# Antibody mutations at a binding site on Arabidopsis NERD

One phenylalanine stands out at this site on zinc finger CCCH domain-containing protein 19 (NERD) from Arabidopsis thaliana. It projects from a helix, and both chains of an antibody Fv gather around it. Nothing here is measured in a lab: the structures are computed, and each effect is judged from the predicted interface.

Target sequence: SDETMEWASKELLDLVVHMRRGDRSFLPMLEVQTLLLAYIKRYNLRDPRRKSQVICDSRLQNLFGKSHVGHFEMLNLLDSHFLK

Starting antibody: VH: QVQLVESGGGVVQPGRSLRLSCTASGFTFIDYDMHWVRQAPGKGLEWVAAISYDGRDKVYADSVKGRFTISRDNSKNILFLQMDSLRLEDTAVYYCARWDWADSFDYWGQGTLVTFSS VL: DIQMTQSPSSVSASVGDRVTITCRASQGIYSWLAWYQQKPGKAPKLLIYDASSLQSGVPSRFSGSGSGSDFTLTISSLQPEDFATYYCQQTDSFPYTFGGGTKVEHK

Predicted complex (target, then binder):
């Protein structure tokens, strides 16, 4: 089916589609990292007190399964969302 | 006043080991990811390694991967770089640097020099 | 890895001159770029973050511009203390790569 042909999890595709105005085409890990950082900046998700942390909104909470994530932690968690 | 003070540099022989330290003060150390950046004499800046605020995640430049180990002691506010199997190309001033979510290294130490004798 | 190409490698300038330094990334990095100043024997000092935001305590004669892959640092009127080497750095992804540097030296 269409789901088994997708390059990324539903949660990662939701982020990609949101940031790319509906485009769900494959992005390599490096470009996804760039897109994720742009998302965090757009919605001002950086923790102003703990400079190593992101305060997850609902989309990032669905993606990462946590209410707060560190920069390195986000990068590690992204890998499992690539299905190909 | 934010301060980062590196120590542990010196003259070593190729193939030997050296441990660098960076003592942090004037800020809450555990709130920040920390990095090492080096600069060969007369050359530009080269990122070396990073460690997460809690010490659980570490990333290395390809040139040092497998030879260098970054670590931190959050109870003493110290960042470390263990450098094993040292090579002549590792000759540099080594800086510790604080990463700010403003996407930059906002504070740097004054550096510690690593050089070699044959 | 994202390559950072910085030009020129050196500039001979006089006090009062306008100095422009450019930096190009090998892929789009949005505004994830910092500029640093380094004087001989000293650690780098952050000037500009997020491509165009001035770090606290940095004189307003320094400005940054650009987005995507092409970025510029401008010193509007060079002062004696501005003779130094300047580096750009992409802060988008590991490894956080630096440009090769631009030495601004007295004519």
């Amino acid at each position: 089916s269409d789901e088994t042909m997708e390059w990324a999890s539903k949660e990662l595709l939701d982020l990609v589609v949101h940031m790319r105005r509906g485009d769900r085409s494959f992005l390599p890990m490096l470009e996804v990292q760039t897109l994720l950082l742009a998302y965090i900046k757009r919605y001002n998700l950086r923790d102003p007190r703990r400079k190593s942390q992101v305060i997850c909104d609902s989309r990032l909470q669905n993606l990462f399964g946590k209410s707060h994530v560190g920069h390195f932690e986000m990068l590690n968690l992204l890998d499992s969302h690539f299905l190909k | 006043q934010v301060q980062l003070v590196e120590s542990g540099g010196g003259v070593v022989q190729p193939g030997r080991s050296l441990r660098l330290s960076c003592t942090a003060s004037g800020f809450t150390f555990i709130d920040y990811d920390m990095h090492w950046v080096r600069q060969a004499p007369g050359k530009g800046l080269e990122w070396v390694a990073a460690i997460s605020y809690d010490g659980r995640d570490k990333v290395y430049a390809d040139s040092v991967k497998g030879r260098f180990t970054i670590s931190r002691d959050n109870s003493k506010n110290i960042l470390f770089l263990q450098m094993d199997s040292l090579r002549l190309e590792d000759t540099a001033v080594y800086y510790c640097a604080r990463w700010d979510w403003a996407d930059s290294f906002d504070y740097w130490g004054q550096g510690t020099l690593v050089t070699f004798s044959s | 890895d994202i390559q950072m190409t910085q030009s020129p490698s050196s500039v001979s300038a006089s006090v009062g001159d306008r100095v422009t330094i450019t930096c190009r990334a090998s892929q789009g990095i949005y505004s994830w770029l910092a500029w640093y100043q380094q004087k001989p024997g000293k650690a780098p000092k952050l000037l500009i973050y997020d491509a165009s935001s001035l770090q606290s305590g940095v004189p307003s004669r320094f400005s940054g511009s650009g987005s995507g892959s092409d970025f510029t640092l401008t010193i509007s009127s060079l002062q004696p203390e501005d003779f130094a080497t300047y580096y750009c750095q992409q802060t988008d992804s590991f490894p956080y790569t630096f440009g090769g540097g631009t030495k601004v030296e007295h004519k």

Numbering runs sequentially along each chain rather than by an antibody scheme, and antibody residues are labelled heavy or light.

The phenylalanine is target Phe72, surrounded by heavy Asp33, Ala50, Ser52, Asp57 and Val59 and by light Phe94. Nearby, a basic target loop carrying Arg46, Arg49, Arg50 and Lys51 faces the heavy chain, while the light chain lies along the target helix bearing Thr34, Leu37 and Lys41. Each candidate is made from the current lead and compared with it, beginning with the starting antibody.

## Heavy W99N

Heavy Trp99, in CDR-H3, only grazes target His71. With asparagine in its place, predicted affinity is lower, and the mutation is dropped. The complex cannot be modelled reliably, so there are no new contacts to explain the result.

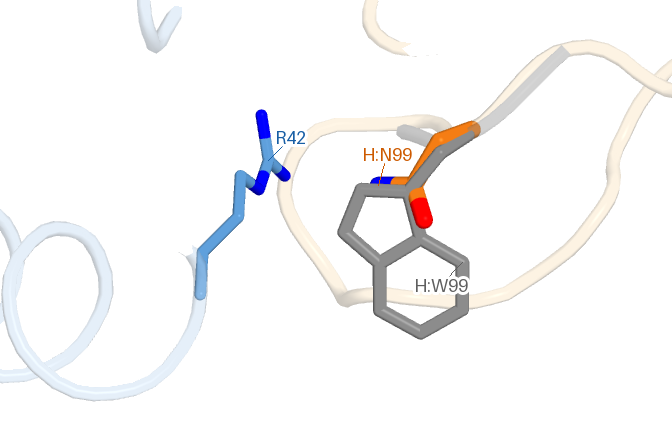
Heavy W99N near target Arg42, with the old binder overlaid on the new pose, the old side chain in gray, the new one in orange and the target in blue. Here and below, any dashes link polar atoms that lie close in one sampled model; a bond that most other predictions lack is treated as absent in the text.

## Heavy W99A

Alanine replaces the same tryptophan, trading the ring beside target His71 for a methyl group. This is expected to reduce affinity, and the starting antibody remains the current lead. Its placement on the target becomes uncertain with alanine, which suggests that simply clearing space here does not help.

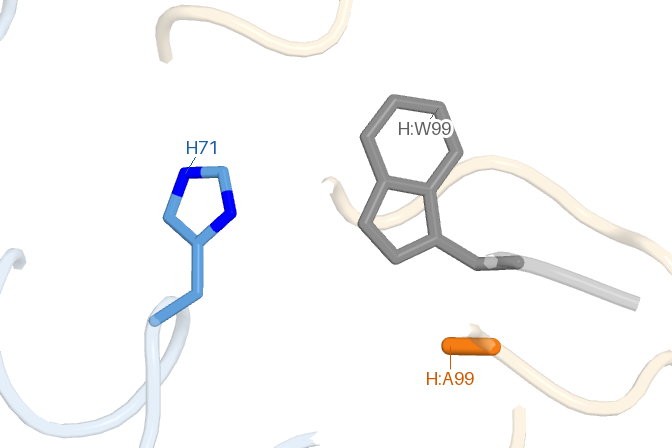
Heavy W99A beside target His71.

## Heavy S52Y

In CDR-H2, heavy Ser52 rests against target Phe72, and this candidate makes it tyrosine. Predicted affinity is lower, so serine stays. No dependable pose emerges, but a large ring may crowd the space that the target phenylalanine occupies.

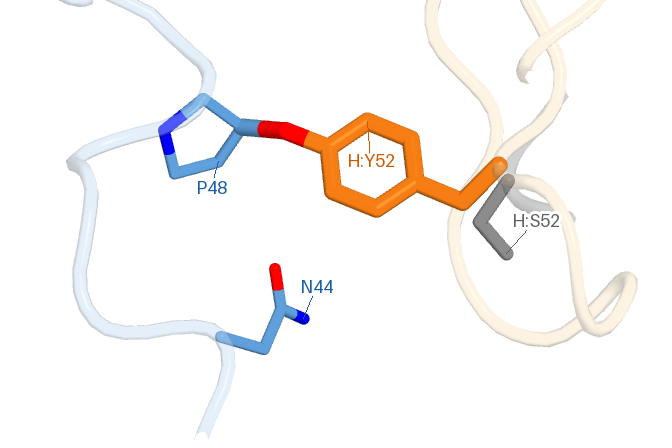
Heavy S52Y with target Asn44 and Pro48, the old binder overlaid on the new pose.

## Heavy W99D

Aspartate now replaces heavy Trp99 and its glancing contact with target His71. Predicted affinity is far higher, and this candidate becomes the current lead.

Heavy Asp99 itself only brushes target Lys51, but its neighbours gain contacts. Heavy Asp100 forms a salt bridge with that lysine, and heavy Trp101 hydrogen-bonds to the backbone of target Lys51 and Gln53. Since alanine and the similarly sized asparagine both fare poorly, the negative charge probably matters, perhaps by settling CDR-H3 against the basic loop.

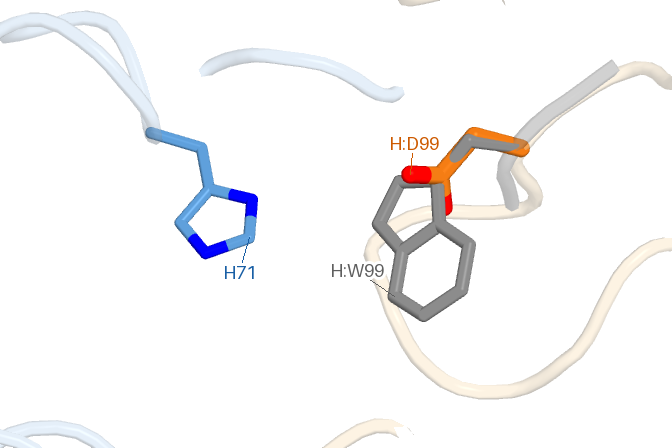
Heavy W99D beside target His71.

## Heavy D31S

Heavy Asp31, in CDR-H1, lies against target Arg50, and its backbone hydrogen-bonds to target Lys51 and Ser52. Changing it to serine is expected to reduce affinity sharply, so aspartate is retained. The new pose is too uncertain to read. Serine could make the same backbone bonds, so the acidic side chain may be what holds this segment by the basic loop.

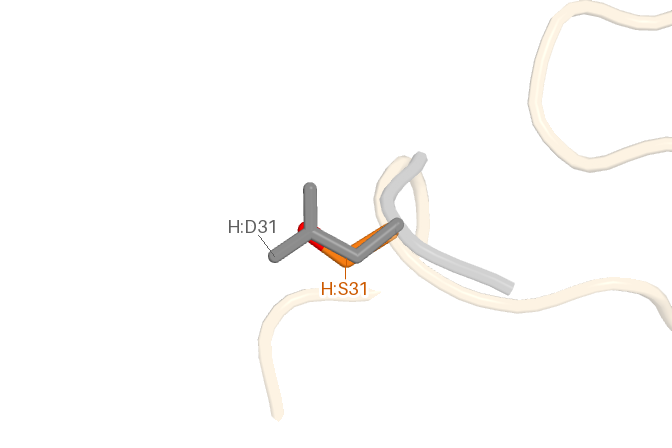
Heavy D31S, with no target residue close enough to be drawn.

## Light S93L

Light Ser93, in CDR-L3, makes faint contact with target Leu30 and Gln33. With leucine there, predicted affinity is far lower, and the current lead stands.

The leucine does meet target Leu30, but the heavy chain loses contacts: heavy Asp33 with target Ser52, heavy Ala50 with target Phe72, and the backbone bond between heavy Trp101 and target Lys51. The local gain seems to shift the antibody at a cost elsewhere.

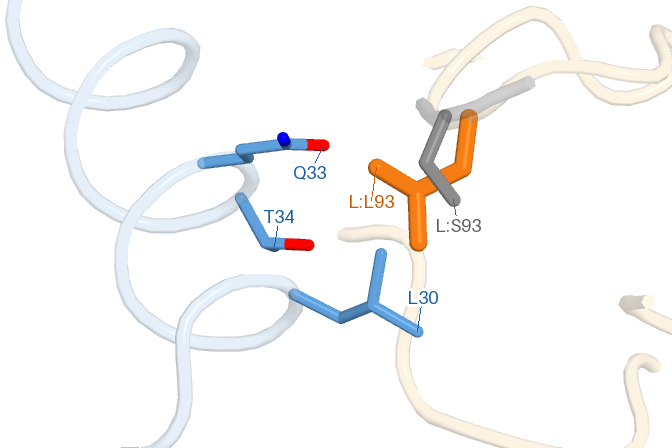
Light S93L with target Leu30, Gln33 and Thr34.

## Light S93T

Threonine adds just a methyl group to light Ser93, at the edge of target Leu30 and Gln33. The mutation is expected to enhance affinity and joins heavy W99D in the current lead. Light Thr93 sits against target Leu30 without the losses seen with leucine, probably because its shape fits the existing pose.

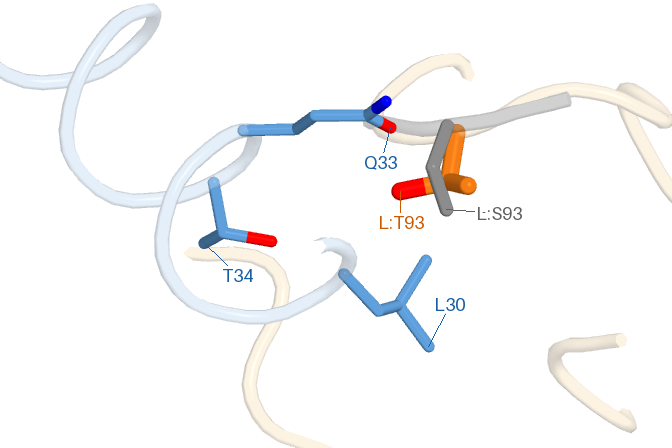
Light S93T with target Leu30, Gln33 and Thr34.

## Heavy Y32W

Heavy Tyr32, which leans on target Lys51 from CDR-H1, becomes tryptophan. Predicted affinity is about the same, and tyrosine is kept.

The new ring also lies against the lysine, so either aromatic appears to serve. Some contacts elsewhere disappear, including the salt bridge from heavy Asp31 to target Arg50 and the backbone bond from heavy Trp101 to target Lys51. Why these losses cost so little is unclear.

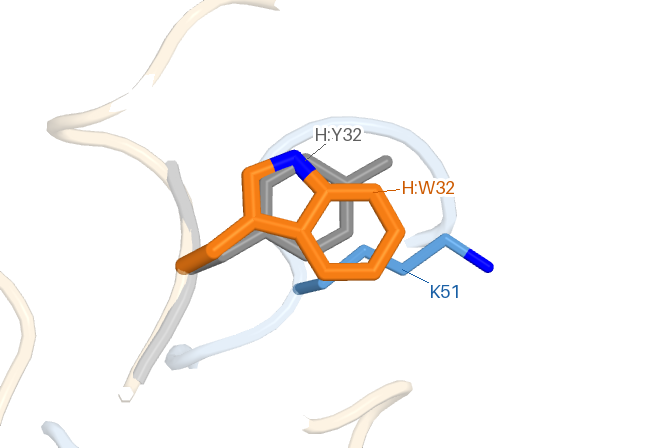
Heavy Y32W beside target Lys51.

## Heavy I30Y

Heavy Ile30, in CDR-H1, has no consistent contact with the target. Substituting tyrosine is expected to reduce affinity greatly, and the candidate is set aside.

The ring reaches target Arg50, while heavy Trp101 loses its hydrogen bonds to target Arg46, Lys51 and Gln53 and picks up contacts with target Ser52 and Met74. Accommodating tyrosine at the rim may unseat CDR-H3 at the centre.

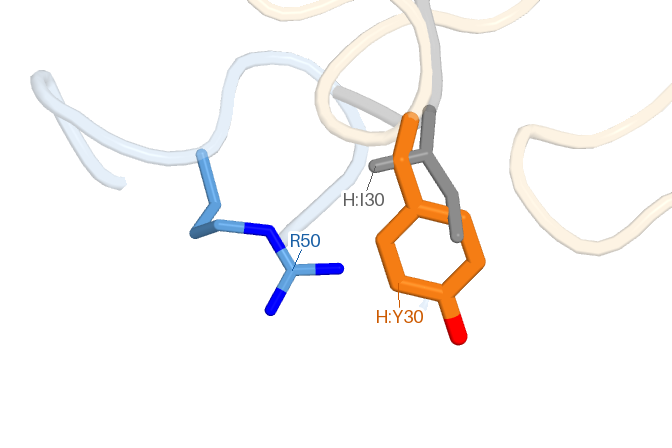
Heavy I30Y beside target Arg50.

## Heavy I30N

The same unengaged heavy Ile30 is changed to asparagine. Predicted affinity is slightly higher, and the mutation is carried forward. Heavy Asn30 hydrogen-bonds to target Arg50 through its own backbone, so the small polar side chain may help indirectly, by letting the loop settle.

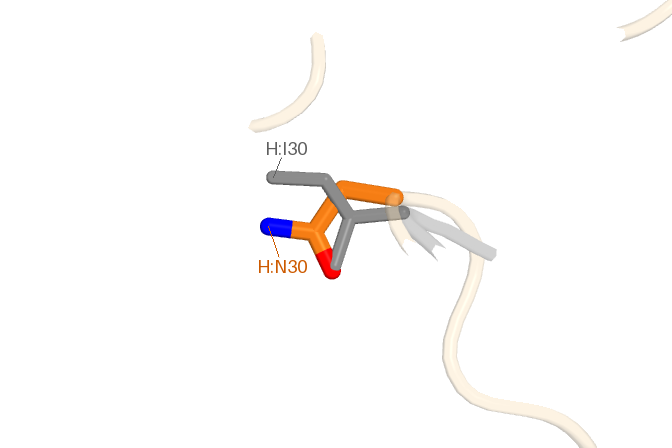
Heavy I30N, with no target residue near enough to be drawn.

## Light S31A

Light Ser31, in CDR-L1, hydrogen-bonds to target Lys41, and alanine removes its hydroxyl. Predicted affinity is much lower, so serine remains. No trustworthy pose is available, but the hydroxyl likely helps light Asp50 and Trp32 hold that lysine.

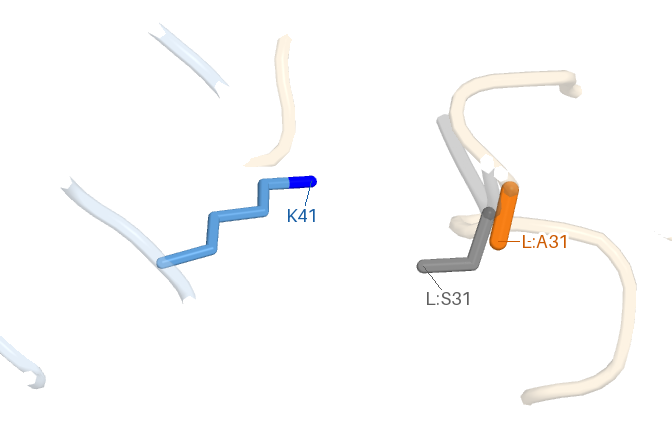
Light S31A beside target Lys41.

## Heavy Y53D

Heavy Tyr53, in CDR-H2, covers target Ser52 and Gln53. Exchanging it for aspartate leaves predicted affinity essentially unchanged, and the current lead is kept.

Heavy Asp53 forms a salt bridge with target Arg50 and hydrogen bonds with target Ser52 and Gln53. However, heavy Asp33 and Val59 lose their packing against target Phe72, so the polar gains may be offset around that ring.

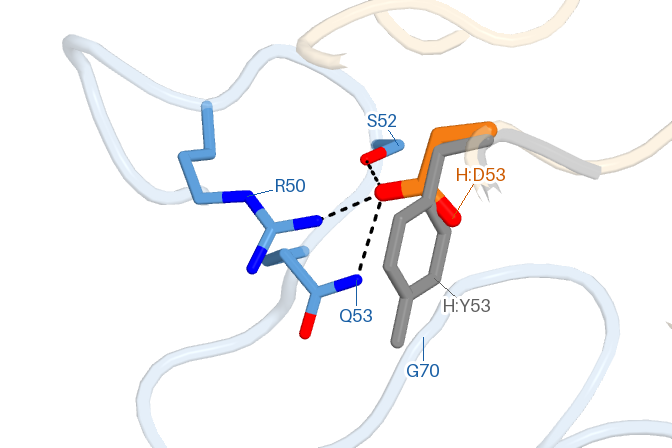
Heavy Y53D with target Arg50, Ser52, Gln53 and Gly70.

## Light D92N

Light Asp92, in CDR-L3, touches and hydrogen-bonds to target Thr34. Asparagine keeps its shape but removes its charge. This is expected to enhance affinity, and the candidate becomes the current lead.

Light Asn92 makes the same contacts, so they do not explain the gain. One possibility is that a neutral amide is easier to bury against an uncharged threonine.

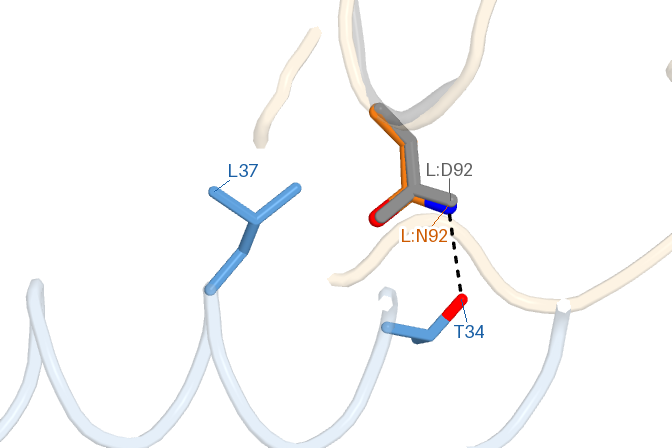
Light D92N with target Thr34 and Leu37.

## Light T93Y

Tyrosine replaces light Thr93, which rests on target Leu30. Predicted affinity hardly moves, and threonine stays.

The ring spans target Leu30 and Gln33. Elsewhere, heavy Asp31 switches its salt bridge from target Arg50 to Arg49, and heavy Asn30 loses its bond to target Arg50. Because tyrosine is tolerated, size alone cannot explain the poor showing of leucine here.

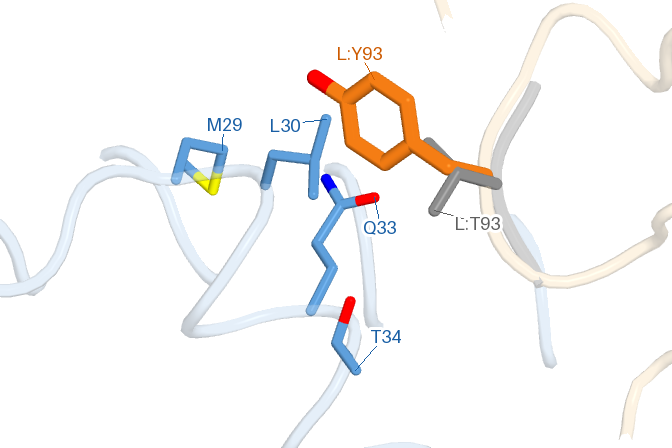
Light T93Y with target Met29, Leu30, Gln33 and Thr34.

## Light W32Y

Light Trp32, in CDR-L1, lies across target Leu37, Lys41 and Arg46. With tyrosine, predicted affinity is similar, and the mutation is not adopted.

Light Tyr32 no longer reaches target Arg46, but still meets target Leu37 and Lys41 and hydrogen-bonds to the leucine's backbone. Heavy Asp103 also gains a salt bridge with target Lys41. These polar contacts may compensate for the smaller ring.

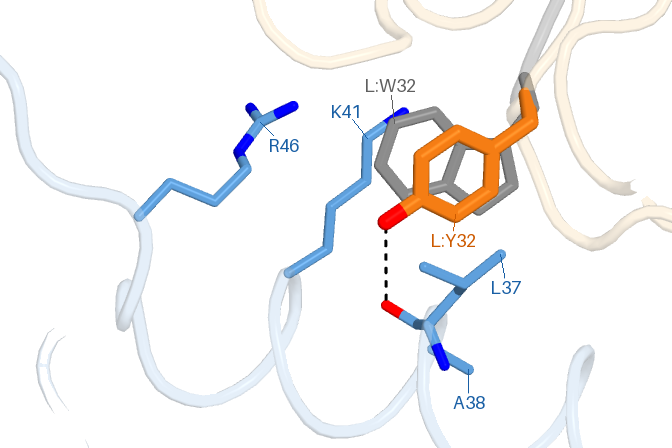
Light W32Y with target Leu37, Ala38, Lys41 and Arg46.

## Heavy I30N/W99D with light D92N/S93T

The best design overall carries heavy I30N/W99D and light D92N/S93T, and its predicted affinity is far higher than that of the starting antibody.

Final antibody: VH: QVQLVESGGGVVQPGRSLRLSCTASGFTFNDYDMHWVRQAPGKGLEWVAAISYDGRDKVYADSVKGRFTISRDNSKNILFLQMDSLRLEDTAVYYCARDDWADSFDYWGQGTLVTFSS VL: DIQMTQSPSSVSASVGDRVTITCRASQGIYSWLAWYQQKPGKAPKLLIYDASSLQSGVPSRFSGSGSGSDFTLTISSLQPEDFATYYCQQTNTFPYTFGGGTKVEHK

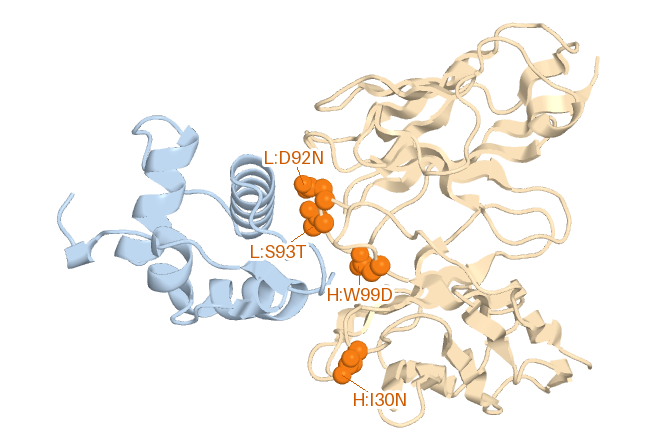
The whole final complex, with the target in pale blue, the binder in pale orange and the side chains that differ from the start as orange spheres.

## What this target wants from a binder

The predictions favor acidic side chains facing the basic loop, especially aspartate at heavy 31 and 99. In the final model, heavy Asp100 and Asp103 pair with target Lys51 and Arg46, while heavy Trp101 reaches between that loop and target Leu37 and His71. Around target Phe72, they favor keeping heavy 52 small.

Along the helix bearing target Leu30, Thr34 and Lys41, the predictions favor a hydroxyl at light 31, a neutral amide at light 92 and threonine or tyrosine at light 93. Either tyrosine or tryptophan serves at heavy 32 and light 32, heavy 53 accepts tyrosine or aspartate, and asparagine has a slight edge at heavy 30.

They disfavor alanine or asparagine at heavy 99, serine at heavy 31, alanine at light 31, tyrosine at heavy 30 or 52, and leucine at light 93. An added contact at the rim can come with lower predicted affinity, so it is best weighed against what happens around heavy Trp101 and target Phe72.